Designing a minibinder for Cohnella L-rhamnose mutarotase

Target, L-rhamnose mutarotase from Cohnella: MKRHAYRMSVKKGCEEIYIKHHEQVLPGLLQALKESGIRNYSIFMDGTDLFAYMECDDIDGAWAYVRSHPANEEWSILLTPIMALVDSKDVEPRMKPMKEVFRLDDE

Starting binder: NKEDLLKEFLEEIKRLIRLYFTAMMEVFEAFMKNSDDEDDEEDVEEMMKEMIEFMIKRFRKKLMEFLKKLNQ

This is the structural model for those sequences.
Amino acid sequence: MKRHAYRMSVKKGCEEIYIKHHEQVLPGLLQALKESGIRNYSIFMDGTDLFAYMECDDIDGAWAYVRSHPANEEWSILLTPIMALVDSKDVEPRMKPMKEVFRLDDE
Amino acid sequence: NKEDLLKEFLEEIKRLIRLYFTAMMEVFEAFMKNSDDEDDEEDVEEMMKEMIEFMIKRFRKKLMEFLKKLNQ
């Protein structure tokens, strides 16, 4: 299964809001993520810096599915306002892809 | 059918308002509780402005969808 990693940022002062929302993710959104084909999805946080890891063979199709799901509207309303630019040249906050530079194959 | 469409639209608008109000209050409370810096006031204002602009955009979208359904 293909691996994907992303950088994100949360606005200063909103770190606890971000954490709070991820402790109680909407059941409909959880179901949509599982149905999308995304697996092993983890988000790590250091200050305002966020690092997401997930596995999916068709990541673009998975995100399109999740974005079209009714639960995503509520999630977007709650989360979009607290997200920050990762790169100052960006027009809006986004998940920026990261290059995989090492994997230990333990199988 | 038109009465049902109107009821559906009004419930969507009410839901949207409650969600944005909740999100705005969470941000405001976080900054008031944890703010130690005057720079935070400008950040809060910008965040509130962004949330209001996003809310208006979603409202307009819902209104246009409703009007389209009425003309079917």

All structures and effects of sequence changes described here are computed predictions, not measurements.

1. Q: Binder L19 (helix 1) touches target E74 and I77. In helix 2, M51 meets target P81, while R58 touches target I77 and salt-bridges to E73. Which should bind more strongly, the start or a design with L19->A, M51->A and R58->Y?

A: The new design is predicted stronger and becomes the current lead. A19 also reaches target L78, and Y58 lies against target E73, S76 and I77, hydrogen-bonding to S76. Smaller side chains may let the helices settle closer, but no replacement is tested alone.

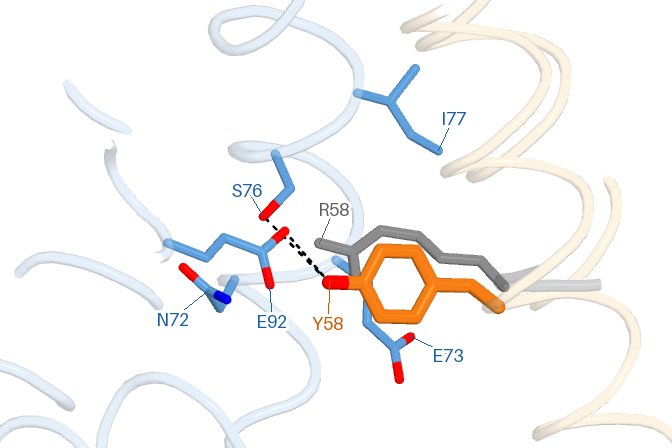
R58->Y (old side chain gray, new orange) with target N72, E73, S76, I77 and E92 (blue). Here and below, any dashes link polar atoms that lie close in one sampled model; the discussion ignores those that don't recur across predictions.

2. Q: Binder R15 (helix 1) touches target E74, and K62 (helix 2) salt-bridges to target E73. Are R15->Y and K62->Y bad news for binding?

A: Yes, predicted binding is far worse, and the lead stands. No reliable placement emerges, perhaps because these glutamates favor positive partners.

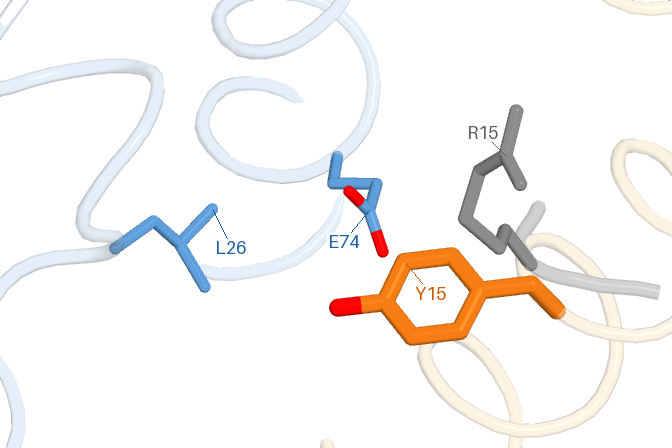
R15->Y on the earlier pose, with target L26 and E74.

3. Q: Binder A19 contacts target E74, I77 and L78, and E50 (helix 2) salt-bridges to target K11 and R94. Do A19->R and E50->Q strengthen binding?

A: No, predicted binding weakens sharply, and both are dropped. The docking becomes uncertain. Arginine may crowd a snug site, while glutamine gives up the charge pairing.

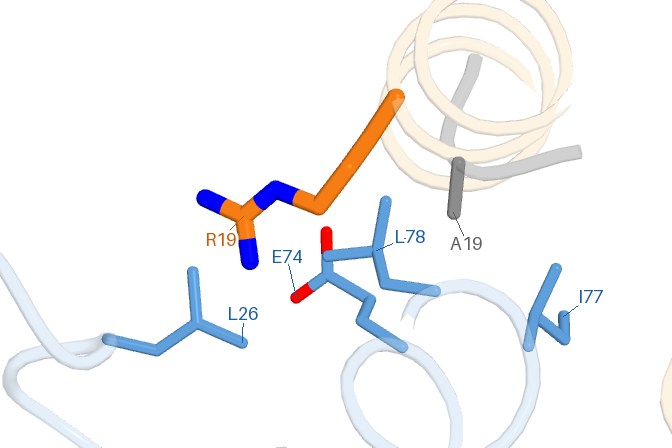
A19->R on the earlier pose, with target L26, E74, I77 and L78.

4. Q: Binder Y20 (helix 1) grazes target I77, and F54 (helix 2) rests on target S76 and T80. How does Y20->L with F54->L rank against the current lead?

A: It is predicted stronger, and both replacements carry forward. L20 remains marginal, while L54 contacts target I77 and T80. Leucine may fit this nonpolar patch better, though either replacement could be responsible.

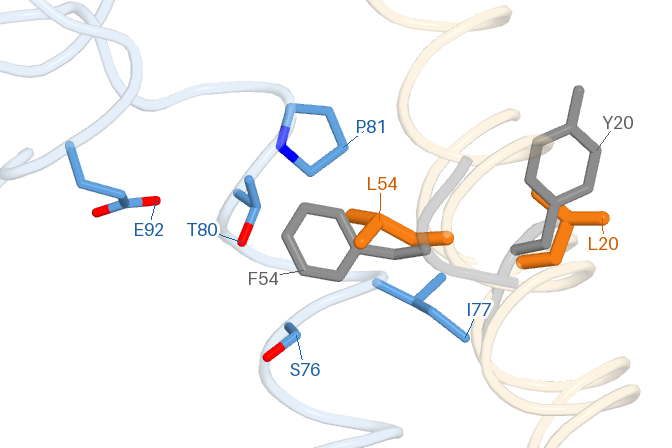
F54->L and Y20->L with target S76, I77, T80, P81 and E92.

5. Q: Binder E50 now touches target P81, and A51 skims target I77 and P81. Would E50->V and A51->L hurt binding?

A: No, they are predicted neither to hurt nor to help, so the lead stays. V50 meets target T80 and P81, and L51 meets target I77 and P81. The extra nonpolar contact brings no evident gain.

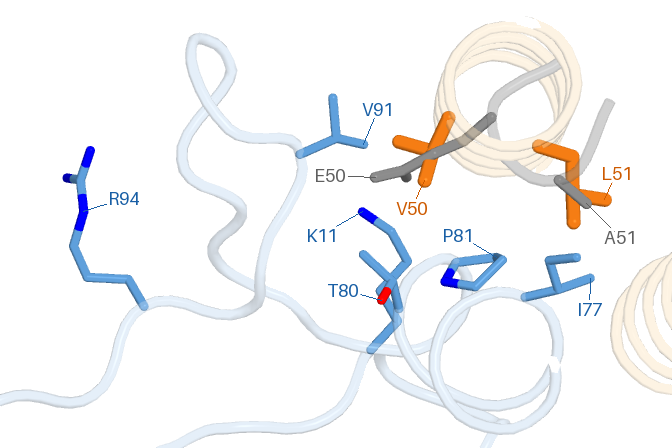
E50->V and A51->L with target K11, I77, T80, P81, V91 and R94.

6. Q: Binder E26 (helix 1) touches target I17, salt-bridges to K20 and hydrogen-bonds to H21. Binder E50 borders target P81. Do E26->L and E50->S bring stronger binding?

A: No, predicted binding matches the lead, which is retained. L26 rests against target I17 and K20, and S50 still meets target P81. Nonpolar contact may offset the lost polar bonds.

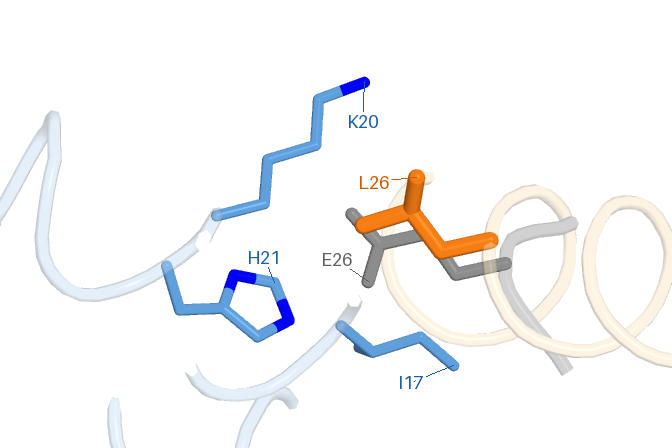
E26->L with target I17, K20 and H21.

7. Q: Binder M47 (helix 2) contacts target K11, C14 and P81, and E26 engages target I17, K20 and H21. Which is favored, E26->P with M47->I or the current lead?

A: Neither; they look equivalent in the prediction, and the lead stays. P26 keeps only target I17, and I47 only target P81. New contacts from binder V27, A51 and L54 may compensate, despite proline's tendency to disturb helices.

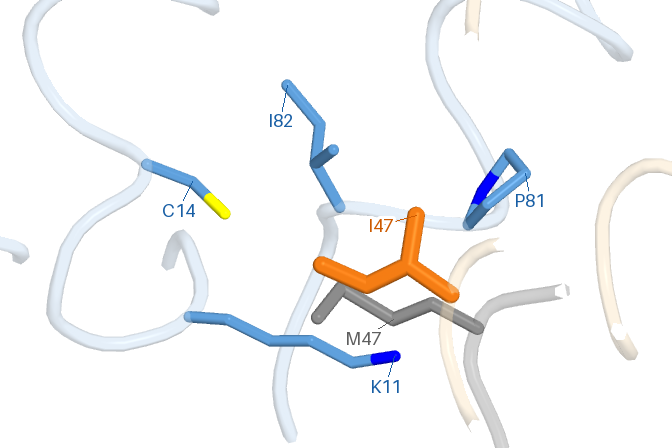
M47->I with target K11, C14, P81 and I82.

8. Q: Binder E50 touches target P81, and Y58 covers target E73, S76 and I77. Are E50->N and Y58->M bad news?

A: Yes, modelled binding weakens, and neither is kept. N50 has no stable partner, M58 misses target S76, and binder K61 loses its salt bridge to target E73. Since position 50 has tolerated other replacements, the lost ring is the likelier cause.

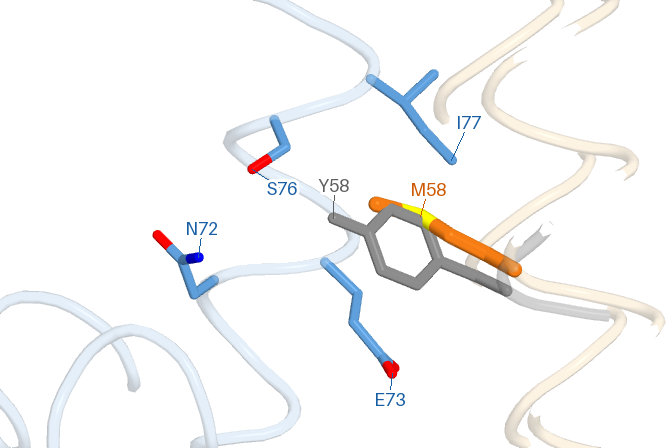
Y58->M with target N72, E73, S76 and I77.

9. Q: Binder E26 meets target I17, K20 and H21, and L54 meets target I77 and T80. Do E26->I and L54->V improve binding?

A: No, computed binding is about the same, leaving the lead in place. I26 retains only target I17, while V54 contacts target S76, I77 and T80. Both sites seem to accept a branched nonpolar residue.

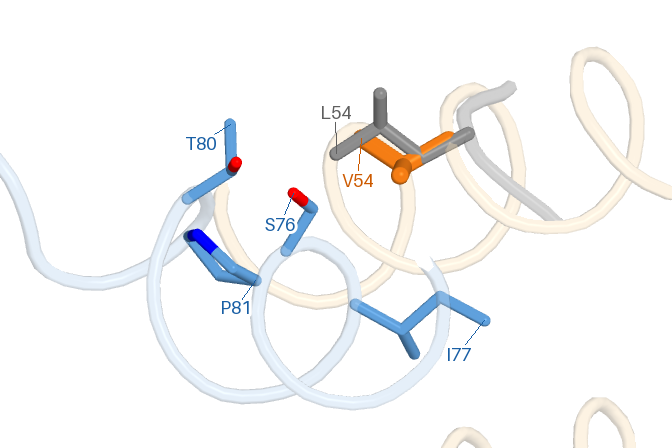
L54->V with target S76, I77, T80 and P81.

10. Q: Binder L16 (helix 1) leans on target I77, and E26 pairs with target K20 beside I17 and H21. How does L16->D with E26->K compare with the current lead?

A: The lead is predicted to bind far more strongly and stays. The new design finds no dependable pose. Aspartate may be costly to bury against target I77, and lysine may repel target K20.

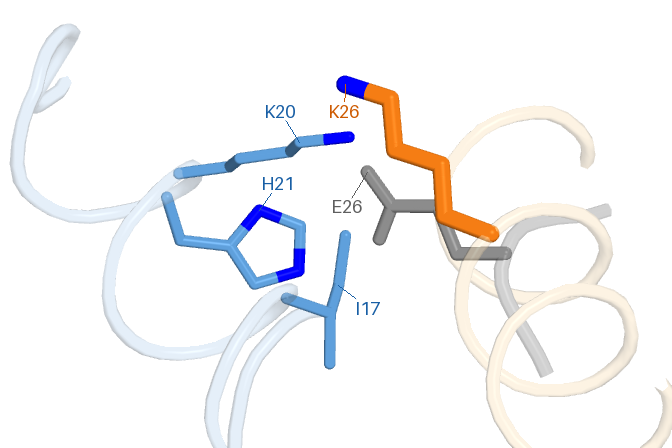
E26->K with target I17, K20 and H21.

11. Q: Binder L16 contacts target I77, which L20 only brushes. Would L16->A and L20->Y harm binding?

A: Yes, predicted binding falls steeply, and both are discarded. Each new side chain hardly reaches target I77. Earlier leads carry Y20, so shortening L16 is the likelier cause, though it is not isolated.

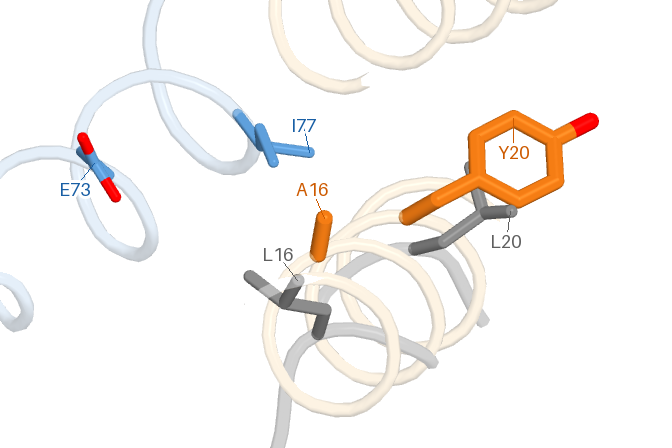
L16->A and L20->Y with target E73 and I77.

12. Q: In binder helix 1, R15 touches target E74, A23 sits against target I77 and L78, and A30 grazes target G13 and I17. Do R15->K, A23->D and A30->I strengthen binding?

A: No, modelled binding is much weaker, and the lead stands. The pose shifts: D23 hydrogen-bonds to target H21, K15 and I30 make little contact, and A19 loses target E74, I77 and L78. A charge at position 23 probably suits the nonpolar patch poorly.

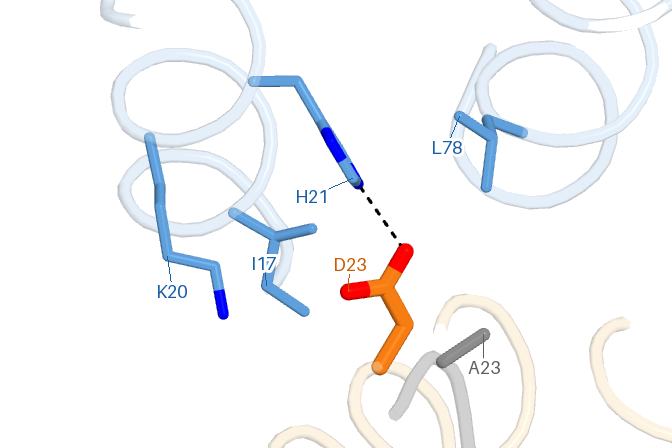
A23->D on the new pose, with target I17, K20, H21 and L78.

13. Q: Binder E26 engages target I17, K20 and H21, while neighboring V27 skims target I17 and I82. Which ranks higher, E26->D with V27->I or the current lead?

A: The new design is predicted stronger and takes the lead. D26 keeps the same partners, salt bridge and hydrogen bond included, and I27 only grazes target I17. These contacts do not explain the gain.

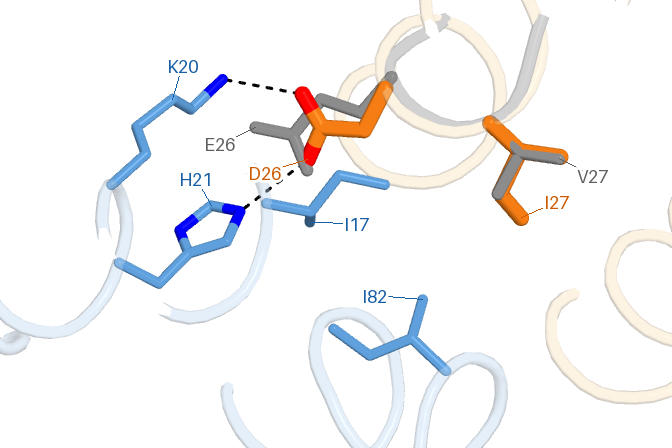
E26->D and V27->I with target I17, K20, H21 and I82.

14. Q: Binder M55 (helix 2) rests on target I77, which L20 just reaches. Are L20->A and M55->I bad news?

A: Yes, predicted binding weakens, so neither is kept. Both new residues make only faint contact with target I77. Methionine's longer reach may matter, as may leucine's bulk.

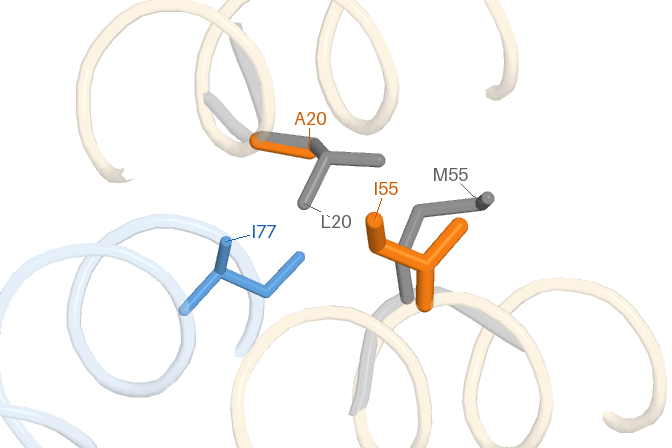
M55->I and L20->A with target I77.

15. Q: In binder helix 1, A19 contacts target E74, I77 and L78, and F31 covers target G13 and C14. Do A19->V and F31->V bring stronger binding?

A: No, computed binding weakens, and the lead holds. V19 keeps its partners, but V31 has no lasting contact, and binder L16 and M55 leave target I77. Valine may be too bulky at 19 or too short at 31.

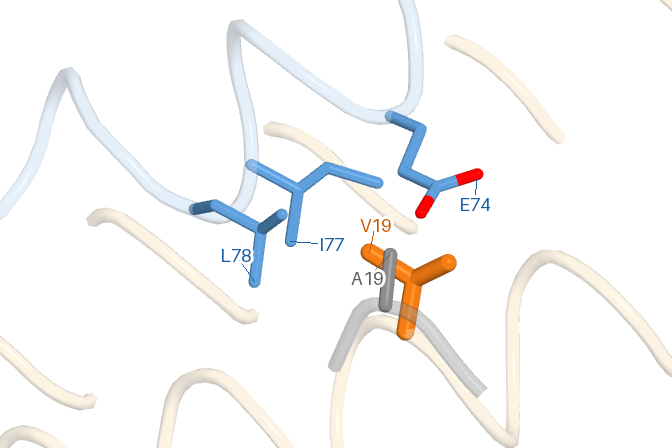
A19->V with target E74, I77 and L78.

16. Q: Binder E50 touches target T80 and P81, and A51 brushes target I77 and P81. How does E50->W with A51->F rank against the current lead?

A: The lead is predicted far stronger and remains. W50 keeps both partners and F51 meets target P81, but helix 1 loses contacts with target E74 and I77. The large rings may pry it away.

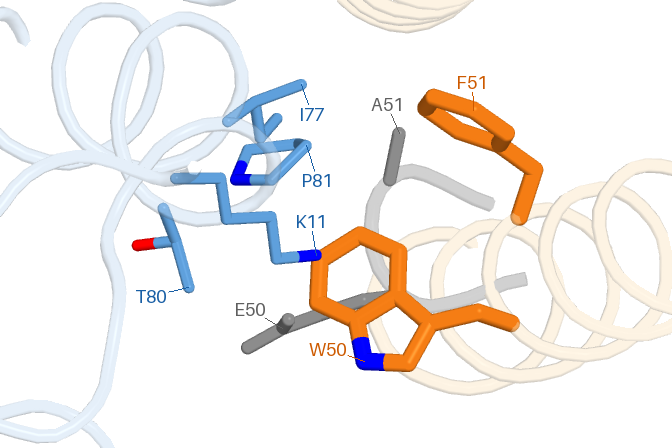
E50->W and A51->F with target K11, I77, T80 and P81.

17. Q: Binder A30 skims target G13 and I17, M55 touches target I77, and Y58 covers target E73, S76 and I77. Would A30->S, M55->Q and Y58->W hurt binding?

A: Yes, the predicted loss is large, and all are dropped. S30 hydrogen-bonds to the target's G13 backbone, and W58 to its E73 backbone and S76. However, Q55 scarcely reaches target I77, and F31 leaves target G13 and C14. Lost nonpolar contact may outweigh the new bonds.

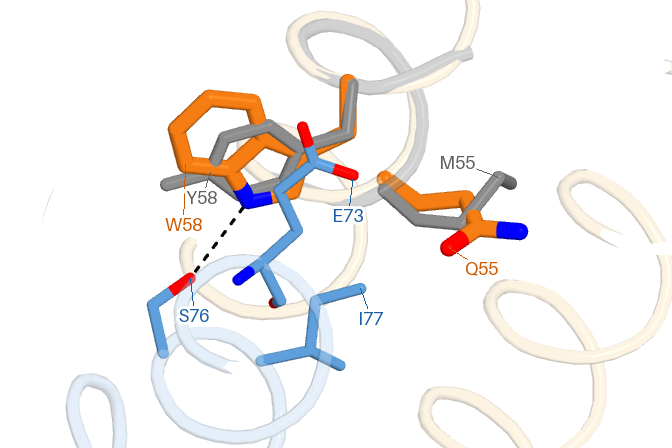
Y58->W and M55->Q with target E73, S76 and I77.

18. Q: In binder helix 2, R60 has no regular target partner, and K62 salt-bridges to target E73. Do R60->E and K62->R improve binding?

A: No, predicted binding matches the lead, which is kept. E60 stays off the interface and R62 preserves the bridge, suggesting that either positive residue serves at 62.

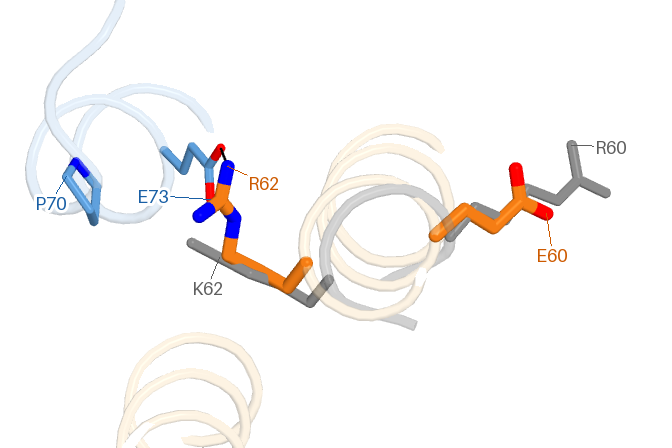
K62->R and R60->E with target P70 and E73.

The best overall is design 13, predicted to bind far better than the start. It carries L19->A, Y20->L, E26->D, V27->I, M51->A, F54->L and R58->Y.

Final binder: NKEDLLKEFLEEIKRLIRALFTAMMDIFEAFMKNSDDEDDEEDVEEMMKEAIELMIKYFRKKLMEFLKKLNQ

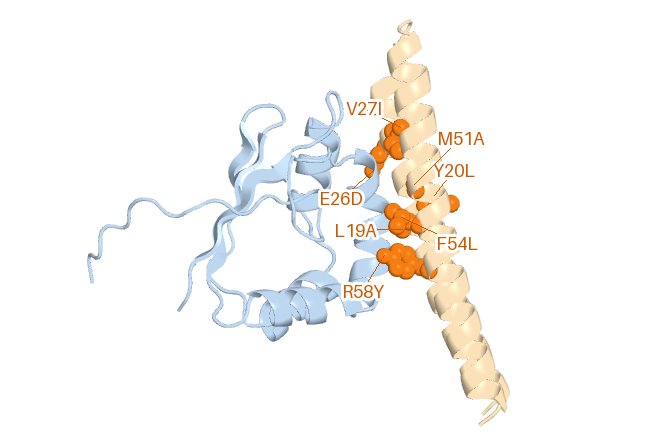
The whole final complex, with the target pale blue, the binder pale orange and side chains that differ from the start as orange spheres.

The predictions favor a close nonpolar fit around target I77, L78, T80 and P81. On the binder, that means small residues at 19 and 23, aliphatic side chains at 16 and 54, methionine at 55 and tyrosine at 58. At the edges, they favor F31 over target G13 and C14, and positive residues at 15, 61 and 62 near target E73 and E74. Binder positions 26 and 50 tolerate variety, though D26 together with I27 fares best.

Because the replacements come in groups, single-position lessons remain inferences. The predictions argue against charges at 16, 19 or 23, paired large rings at 50 and 51, and trading the nonpolar contacts of 31 and 55 for extra hydrogen bonds.